# Designing an antibody Fv against RNA polymerase subunit omega

The target is DNA-directed RNA polymerase subunit omega from Fusobacteriaceae: MKKGITYDELLDKIPNKYVLATVAGKRCREIESGSESLVKGLKKDTNVQKTFREILSDKIGYDIQETTGE

The starting Fv, numbered sequentially along each chain: VH: EVQLVESGGGLVQPGGSLRLSCAASGYTFTSYFMHWVRQAPGKGLEWVGMIDPYDGDTRFNPNFKDRFTISADTSKNTAYLQMNSLRAEDTAVYYCATSDIYYEYIDYWGQGTLVTVSS VL: DIQMTQSPSSLSASVGDRVTITCKSSQSLSYRGFGKNFLAWYQQKPGKAPKLLIYWASRLQSGVPSRFSGSGSGTDFTLTISSLQPEDFATYYCQQYFTLRYTFGQGTKVEIK

The two are predicted to dock like this:
């Protein structure tokens, strides 16, 4: 049942391309720095793929307050 | 019908080793995570760890690192908990339990097998 | 790791009473309050394996009586039994599955007076 992760699926979760790229980039760097993934995907997943699975599982995202710094 | 049957429990001396088995049936073994959860007499539930039988990847409660390992044999639809350097505080009922890889909550439990660590 | 704290540790109630059990997590079980809360409730009767009652904090598992309900978000969660029945005499556990290192609350024992 495993399907590939598409850009459209990610946009359904975070519908602003700039915000999506920022959230994904920040989280991917956290994983690269040693943070554990919140979702078990595939053993060979890259850190980018781990980040995308977290977004699709509603474990990582954004809110309006995050973008304003409040 | 999903069924999980633990076996391999028993009496073991401190410092000993024991391997528990969890035979699974009624579902696609590689589509679910397999968990081990223990419960000491009169105490609460304690998560031990889990395995993804699809790729053999594991996650552990840090309290059990270095002494316990989890493995699976997909040809037998069976998961294993290897326990080494056992202590009296490891005395508990050990359950296997499953969670769907996408929904992640634990939905089915075995009946448990008792491990007693005593001299 | 995420610590789960239940309250009370035990309670006594009569058949027909409304029973409320709380569970607090040391971290939010949802991302910034959005979306699903990754919390489950289990019932365990003496000598038996735990049984799933509620997942995603408020979704009732199939086959579980409607007198059970779950609510809450973020770090504060509640299991409610609207009218306690004799078969509800059990220990109840909350459990987080937001991270891959699952943790349980310490349990709440419900006894009948």
């Amino acid at each position: 049942m495993k399907k590939g992760i598409t850009y459209d699926e990610l946009l359904d979760k975070i519908p602003n391309k700039y915000v999506l790229a920022t959230v994904a980039g920040k989280r991917c760097r956290e994983i690269e720095s040693g943070s554990e993934s919140l979702v078990k995907g595939l053993k060979k997943d890259t850190n980018v793929q781990k980040t995308f699975r977290e977004i699709l599982s509603d474990k990582i995202g954004y809110d309006i307050q995050e973008t304003t710094g409040e | 019908e999903v069924q999980l049957v633990e076996s391999g429990g028993g009496l073991v001396q401190p410092g000993g080793s024991l391997r528990l088995s969890c035979a699974a049936s009624g579902y696609t073994f590689t589509s679910y995570f397999m968990h081990w959860v223990r419960q000491a007499p009169g105490k609460g539930l304690e998560w031990v760890g889990m395995i993804d039988p699809y790729d053999g990847d594991t996650r552990f409660n840090p309290n059990f690192k270095d002494r316990f390992t989890i493995s699976a044999d997909t040809s037998k639809n069976t998961a294993y908990l290897q326990m080494n350097s056992l202590r009296a505080e490891d005395t508990a009922v050990y359950y296997c339990a499953t969670s769907d890889i996408y929904y992640e909550y634990i939905d089915y439990w075995g009946q448990g097998t008792l491990v007693t660590v005593s001299s | 790791d995420i610590q789960m704290t239940q309250s009370p540790s035990s309670l006594s109630a009569s058949v027909g009473d409304r029973v409320t059990i709380t569970c607090k997590s040391s971290q939010s079980l949802s991302y910034r309050g959005f979306g699903k809360n990754f919390l489950a409730w289990y019932q365990q009767k003496p000598g038996k394996a735990p049984k799933l009652l509620i997942y995603w904090a408020s979704r009732l598992q199939s086959g579980v009586p409607s007198r059970f309900s779950g609510s809450g978000s973020g770090t504060d969660f509640t299991l409610t039994i609207s009218s306690l029945q004799p078969e509800d005499f059990a220990t109840y556990y909350c459990q987080q599955y937001f991270t891959l290192r699952y943790t349980f609350g310490q349990g709440t024992k419900v006894e009948i007076k």

All structures and outcomes here are computed predictions, and none has been measured experimentally.

## Round 1

Is this binder improved by heavy-chain D55N and Y102L? It appears not; predicted binding worsens sharply, and the mutations are dropped.

In the starting design, our first template, heavy-chain D55 in CDR-H2 forms a salt bridge with target K40 and rests against K43. Heavy-chain Y102 in CDR-H3 only grazes target M1 and K2. The variant cannot be placed reliably. Asparagine keeps aspartate's shape without its charge, which makes the salt bridge a suspect, though either mutation could be responsible.

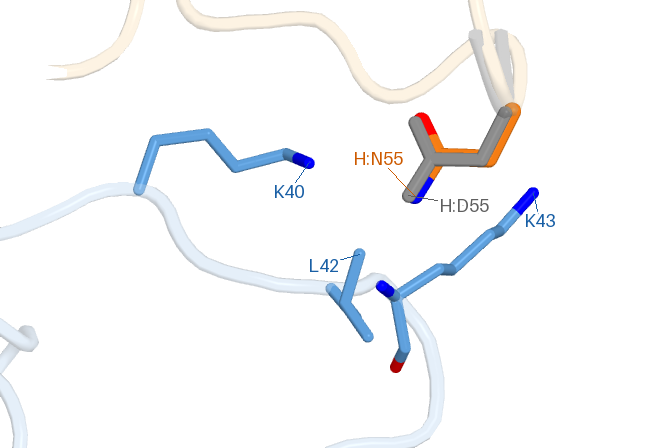
Heavy-chain D55N overlaid on the template's pose near target K40, L42 and K43, with the old side chain gray, the new one orange and target residues blue. These views use one predicted model apiece and draw its polar contacts as dashes; some don't hold up in repeat predictions, and the text doesn't count them.

## Round 2

Would heavy-chain Y102F with light-chain R32P be a step backward? Yes, predicted binding worsens greatly.

Light-chain R32 in CDR-L1 sits near the like charge of target K26, so replacing it might seem helpful. But proline restricts the backbone and may distort the loop, while heavy-chain Y102F removes a hydroxyl. With no dependable pose for the variant, the cause stays open.

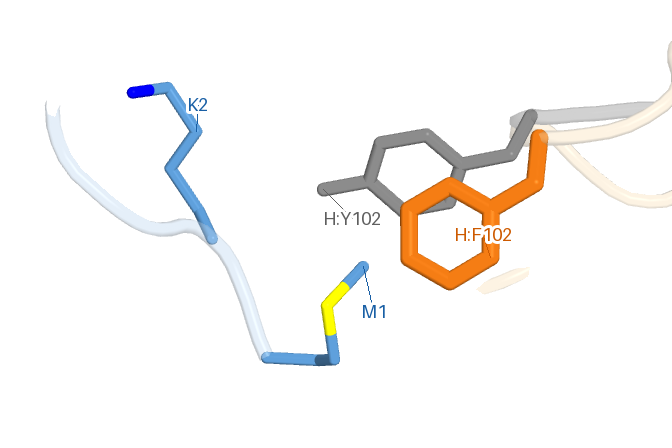
Heavy-chain Y102F overlaid on the template's pose near target M1 and K2.

## Round 3

Judge the variant with heavy-chain D55W and light-chain F98L: does binding to the target drop? Yes, it is predicted to drop steeply, with no clear binding mode left.

Tryptophan puts a bulky, neutral ring where heavy-chain D55 pairs with target K40. Light-chain F98 in CDR-L3 lies against target L38 and K59 and hydrogen-bonds to K59 through its backbone; leucine may cover that surface less well.

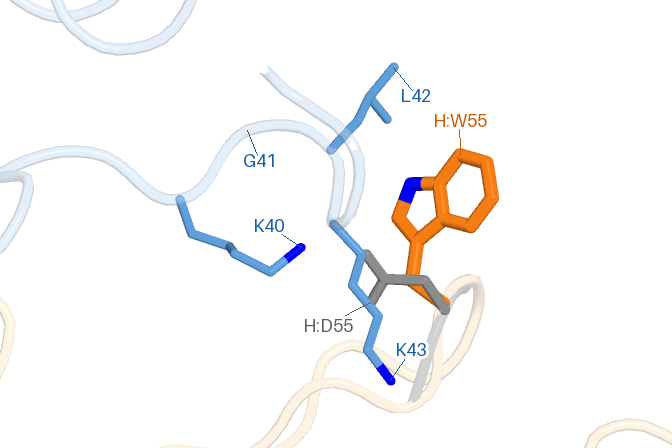
Heavy-chain D55W overlaid on the template's pose beside target K40 to K43.

## Round 4

Is this binder improved by light-chain Y31A? It appears so; predicted binding strengthens, and the variant becomes the template.

Alanine touches target K59 and I60 just as the tyrosine did, but its CDR-L1 neighbors shift. Light-chain F34 trades target D63 for K13 and D58, and light-chain R32 escapes the like charge of target K26. The smaller side chain probably lets the loop settle more comfortably.

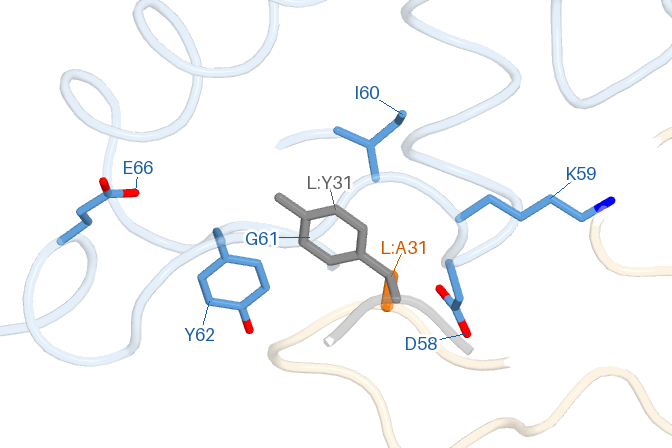
Light-chain Y31A with target D58 to Y62 and E66.

## Round 5

Would heavy-chain D55Q and D57T, with light-chain R32K and Y97F, be a step backward? Yes, predicted binding is far weaker, and the pose becomes uncertain.

In this template, heavy-chain D55 and D57 both meet target K40 and K43, so neutralizing them removes charge that suits those lysines. Light-chain R32 now pairs with target D63 and makes a backbone hydrogen bond with Y62, while light-chain Y97 bonds to target K59 through its backbone. Even conservative swaps might disturb these, so no single mutation can be blamed.

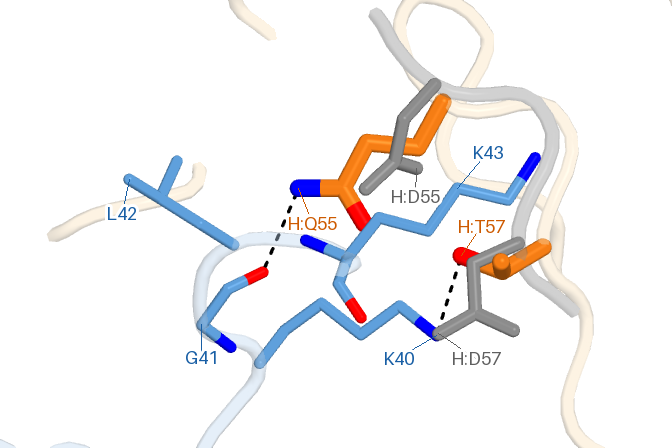
Heavy-chain D55Q and D57T beside target K40 to K43.

## Round 6

Judge heavy-chain F33S and Y54I together with light-chain F98E and R101Y: does binding drop? Yes, the prediction falls heavily, and no credible complex emerges.

Aromatic rings disappear from heavy-chain F33, against target K40, heavy-chain Y54, against target L42, and light-chain F98, against target L38 and K59. Light-chain R101 also gives up the charge that pairs with target E36. The damage may well be cumulative.

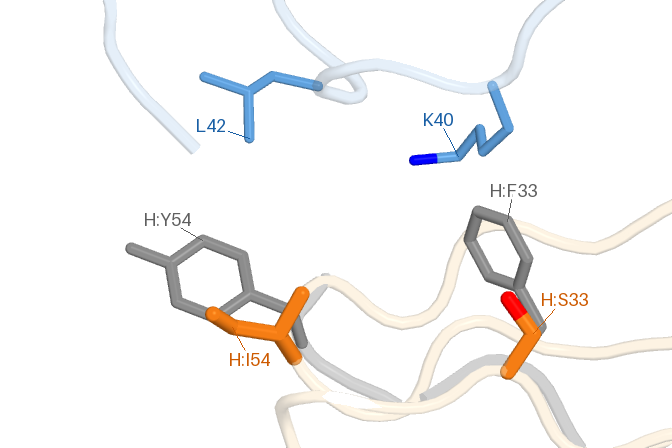
Heavy-chain Y54I and F33S overlaid on the template's pose near target K40 and L42.

## Round 7

Is this binder improved by heavy-chain D55I and light-chain F98I? It appears not; modelled binding is much worse, with no settled pose.

Isoleucine's side chain can reproduce neither heavy-chain D55's salt bridge to target K40 nor its hydrogen bond to the K43 backbone. At light-chain 98, it replaces a flat ring with a branched shape against target L38 and K59. As in round 3, the two effects cannot be separated.

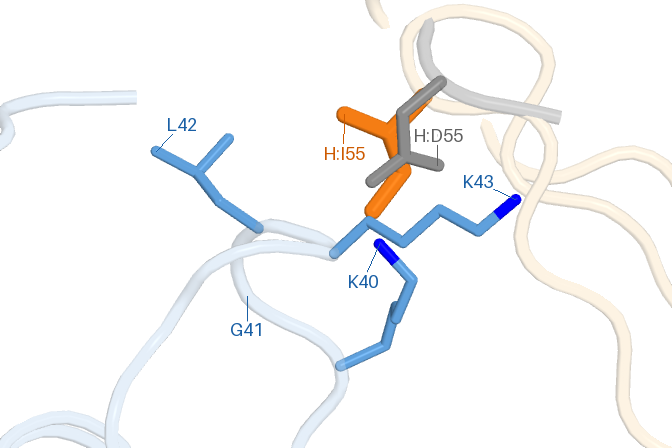
Heavy-chain D55I overlaid on the template's pose beside target K40 to K43.

## Round 8

Would heavy-chain M50W with light-chain L100Y be a step backward? Yes, a large one in predicted binding.

Light-chain L100 in CDR-L3 nestles against target L38, V39 and K40, while heavy-chain M50 in CDR-H2 makes no consistent contact. Both replacements are larger and may crowd the site, although the variant's placement is too uncertain to confirm that.

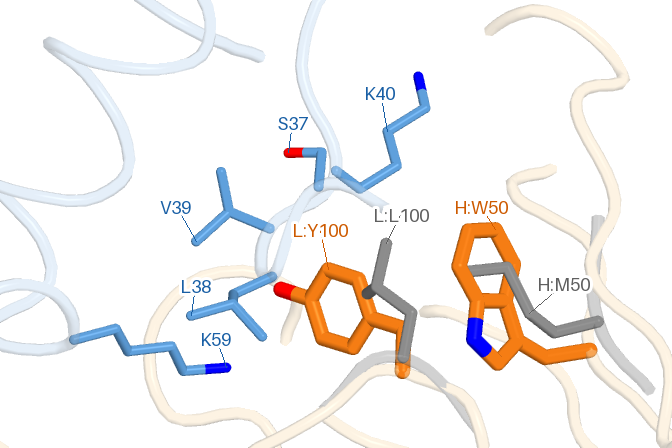
Light-chain L100Y and heavy-chain M50W with target S37 to K40 and K59.

## Round 9

Judge the light-chain K36N, F38Y, Y97H and F98Y variant: does binding drop? Yes, it is predicted to drop sharply, leaving no trustworthy pose.

Light-chain K36 forms a salt bridge with target D58 that asparagine cannot make. Light-chain F38, Y97 and F98 all contact target K59, and added hydroxyls or a more polar ring may fit poorly around its hydrocarbon stem. Any of these changes could contribute.

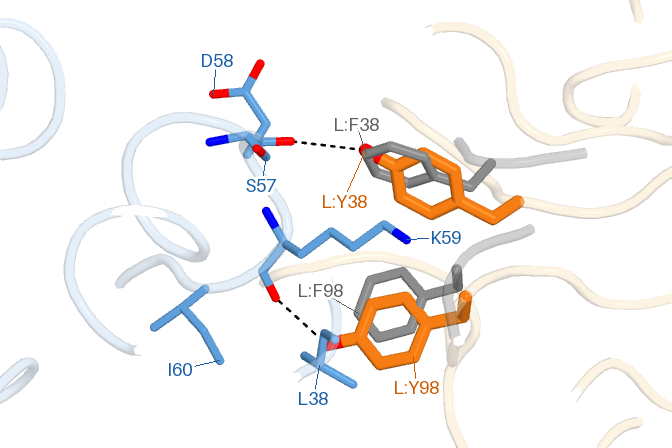
Light-chain F98Y and F38Y with target L38 and S57 to I60.

## Round 10

Is this binder improved by heavy-chain D52Y and light-chain G33I? It appears not; predicted binding hardly changes, so the template stays.

Tyrosine at heavy-chain 52 still touches target K40 but forfeits the aspartate's salt bridge. Light-chain 33 goes from brushing target Y62 to resting on D63. Other contacts fade: heavy-chain Y54 with target L42, heavy-chain D55's bond to the target K43 backbone, and light-chain F34 with target K13. The D52 charge seems dispensable here, unless the isoleucine compensates.

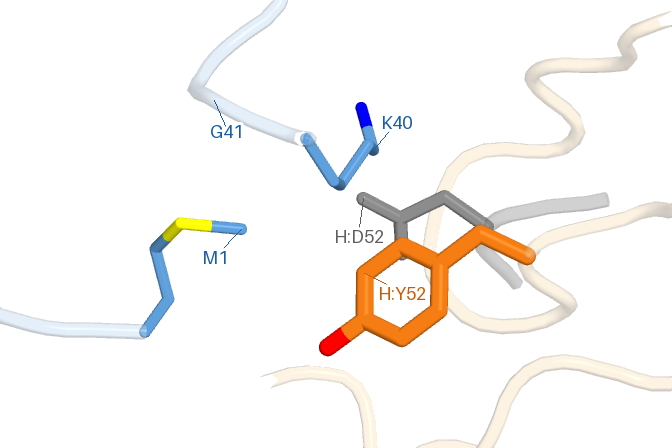
Heavy-chain D52Y near target M1, K40 and G41.

## Round 11

Would heavy-chain Y103R with light-chain K36R be a step backward? No, it is a predicted step forward, and both mutations enter the template.

The contacts do not explain the gain. Heavy-chain 103 in CDR-H3 has no lasting hold on the target before or after, and light-chain R36 only skims target D58, where lysine made a salt bridge. Neither mutation can be credited alone.

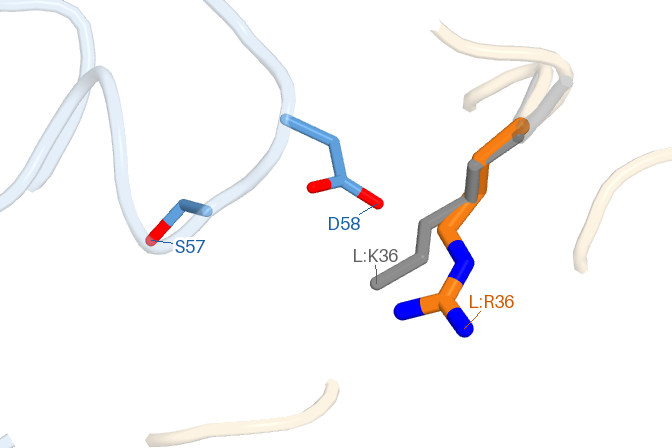
Light-chain K36R beside target S57 and D58.

## Round 12

Judge the heavy-chain D57G variant: does binding drop? Yes, predicted binding drops, and the template is kept.

The aspartate rests against target K40 and K43, whereas glycine scarcely reaches them. Losing both contact surface and a negative charge near these lysines plausibly accounts for the decline in this template.

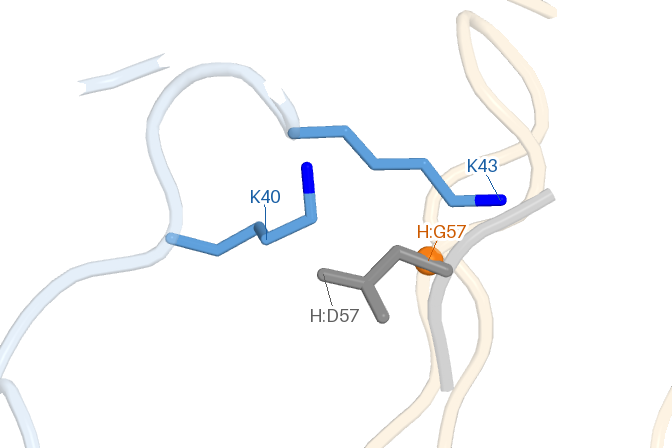
Heavy-chain D57G near target K40 and K43.

## Round 13

Is this binder improved by light-chain G33D and F38M? It appears not; computed binding worsens greatly.

Methionine at light-chain 38 keeps contact with target K59 and adds D58. However, light-chain 33 loses its backbone hydrogen bond to target Y62, and neighboring R32 loses its bonds to target Y62 and D63. Heavy-chain Y102 also releases the target M1 backbone. Aspartate may disturb a turn that suits glycine, but the missing phenylalanine ring could matter too.

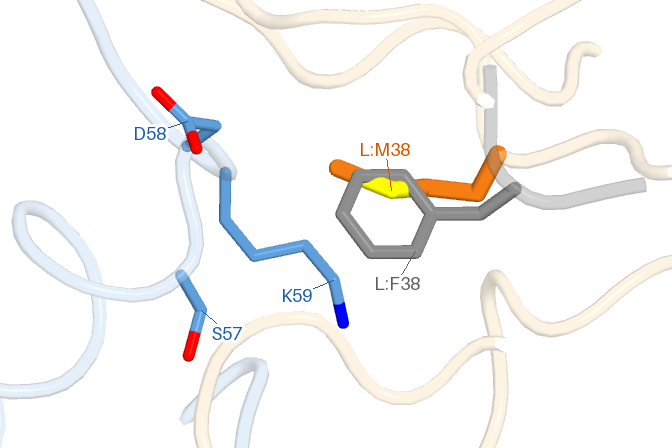
Light-chain F38M beside target S57, D58 and K59.

## Round 14

Would heavy-chain Y54R, D57G and Y102Q, with light-chain F34Q, be a step backward? No, predicted binding improves, and all four mutations join the template.

Light-chain F34 lay against target K13, D58 and Y62. Glutamine keeps D58 and hydrogen-bonds to the backbones of K13 and I60, while light-chain F38 also reaches target D58. Heavy-chain R54 loses tyrosine's contact with target K2 but keeps L42 and bonds to the G41 backbone, despite the nearby positive charge of K40.

Heavy-chain Q102 lets go of target M1 and K2, and heavy-chain G57 again only grazes target K40 and K43. Since D57G alone was unfavorable, the new backbone bonds may outweigh its cost, though their contributions are not isolated.

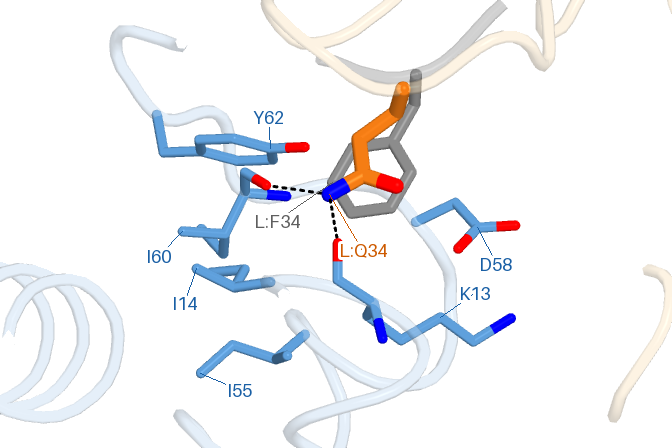
Light-chain F34Q among target K13, I14, I55, D58, I60 and Y62.

## Round 15

Judge the light-chain Y97N variant: does binding drop? Yes, the predicted loss is severe, and the binder has no well-defined position.

Light-chain Y97 bonds to target K59 through its backbone, which asparagine could also do, so the contact alone does not explain this. The tyrosine side chain may hold CDR-L3 in shape, an idea consistent with the poor variants containing Y97F and Y97H.

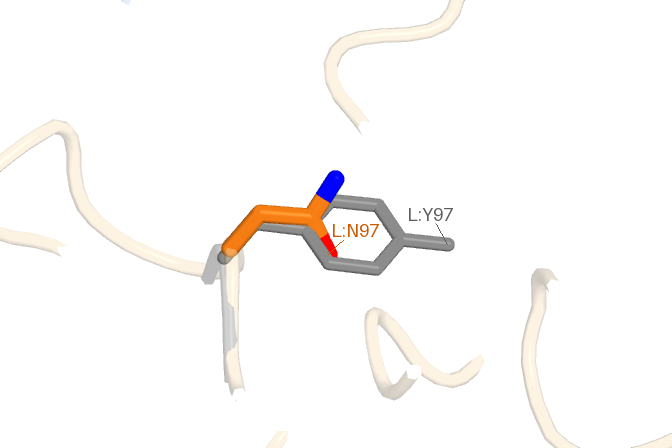
Light-chain Y97N overlaid on the template's pose, with no target residue close enough to draw.

## Round 16

Is this binder improved by light-chain F38L? It appears not; predicted binding is far weaker.

Phenylalanine spans target D58 and K59, but leucine touches only K59. Across the interface, heavy-chain D55 loses its hold on target K43, and heavy-chain R54 approaches the like charge of target R53. New hydrogen bonds, from heavy-chain R54 to target K40 and heavy-chain Q102 to target S57, evidently do not compensate. The ring may help seat the whole binder.

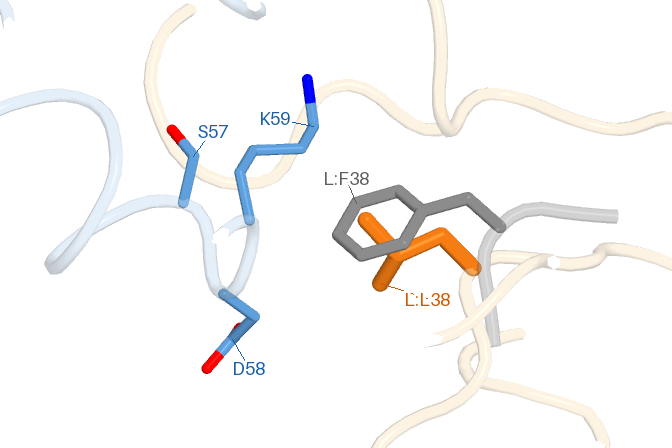
Light-chain F38L beside target S57, D58 and K59.

## Round 17

Would heavy-chain D55E and E104W be a step backward? Yes, modelled binding deteriorates badly, with no convincing pose.

Glutamate preserves the charge at heavy-chain 55, but its extra length may upset the salt bridge to target K40 and the hydrogen bonds with K43. In CDR-H3, tryptophan cannot keep heavy-chain E104's salt bridge to target K59. Either change might suffice.

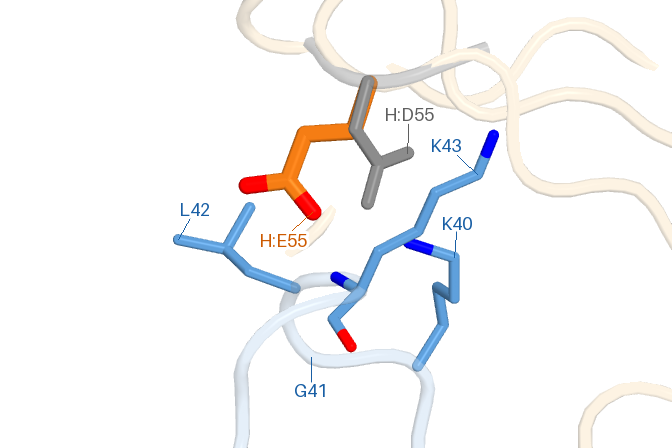
Heavy-chain D55E overlaid on the template's pose beside target K40 to K43.

## Round 18

Judge heavy-chain E104Q with light-chain R36K: does binding drop? Yes, it is predicted to fall steeply, and the pose is unresolved.

In this template, light-chain R36 forms a salt bridge with target D58, as lysine did earlier. That makes neutralizing heavy-chain E104, the partner of target K59, the likelier cause, although reversing part of round 11 may contribute.

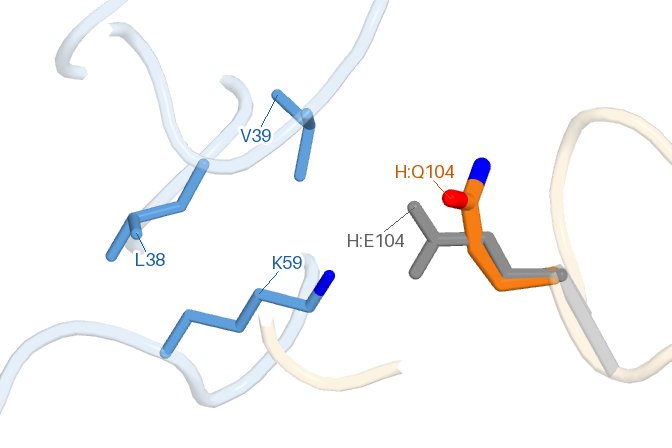
Heavy-chain E104Q near target L38, V39 and K59.

## What this target wants from a binder

The best design is the round 14 template, with a confidently modelled interface and far better predicted binding than the start. It carries heavy-chain Y54R, D57G, Y102Q and Y103R, and light-chain Y31A, F34Q and K36R.

Its sequence is: VH: EVQLVESGGGLVQPGGSLRLSCAASGYTFTSYFMHWVRQAPGKGLEWVGMIDPRDGGTRFNPNFKDRFTISADTSKNTAYLQMNSLRAEDTAVYYCATSDIQREYIDYWGQGTLVTVSS VL: DIQMTQSPSSLSASVGDRVTITCKSSQSLSARGQGRNFLAWYQQKPGKAPKLLIYWASRLQSGVPSRFSGSGSGTDFTLTISSLQPEDFATYYCQQYFTLRYTFGQGTKVEIK

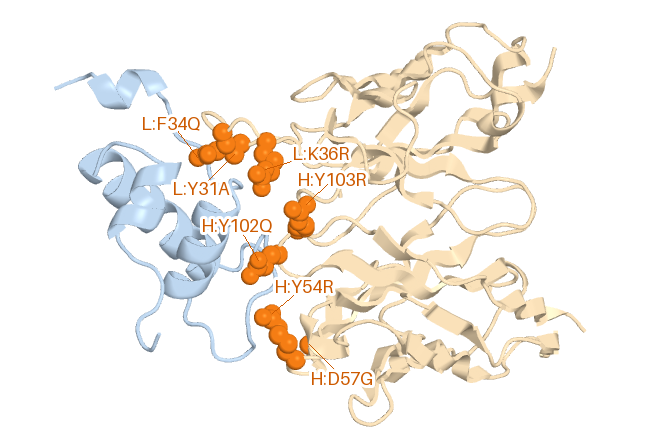
The final complex, with the target pale blue, the binder pale orange and side chains that differ from the start as orange spheres.

The predictions favor surrounding target K40 and K59 with acidic partners and nonpolar surfaces. K40 meets heavy-chain D52, D55 and F33 and light-chain L100. Every variant replacing D55 fares badly, though always alongside other mutations, while D52 appears more tolerant. Target K59 pairs with heavy-chain E104 and is held by light-chain F38, Y97 and F98. Single mutations support keeping the rings of F38 and Y97 most directly.

Around these anchors, the favored design places positive light-chain R32, R36 and R101 opposite target D63, D58 and E36. It has a small residue at light-chain 31, and side chains that hydrogen-bond to the target backbone at light-chain 34 and heavy-chain 54.

The predictions argue against shrinking light-chain F38 or Y97 and, less conclusively, against neutralizing heavy-chain D55 or E104, replacing light-chain F98, adding bulk around light-chain L100, or putting proline or aspartate at light-chain 32 and 33, respectively.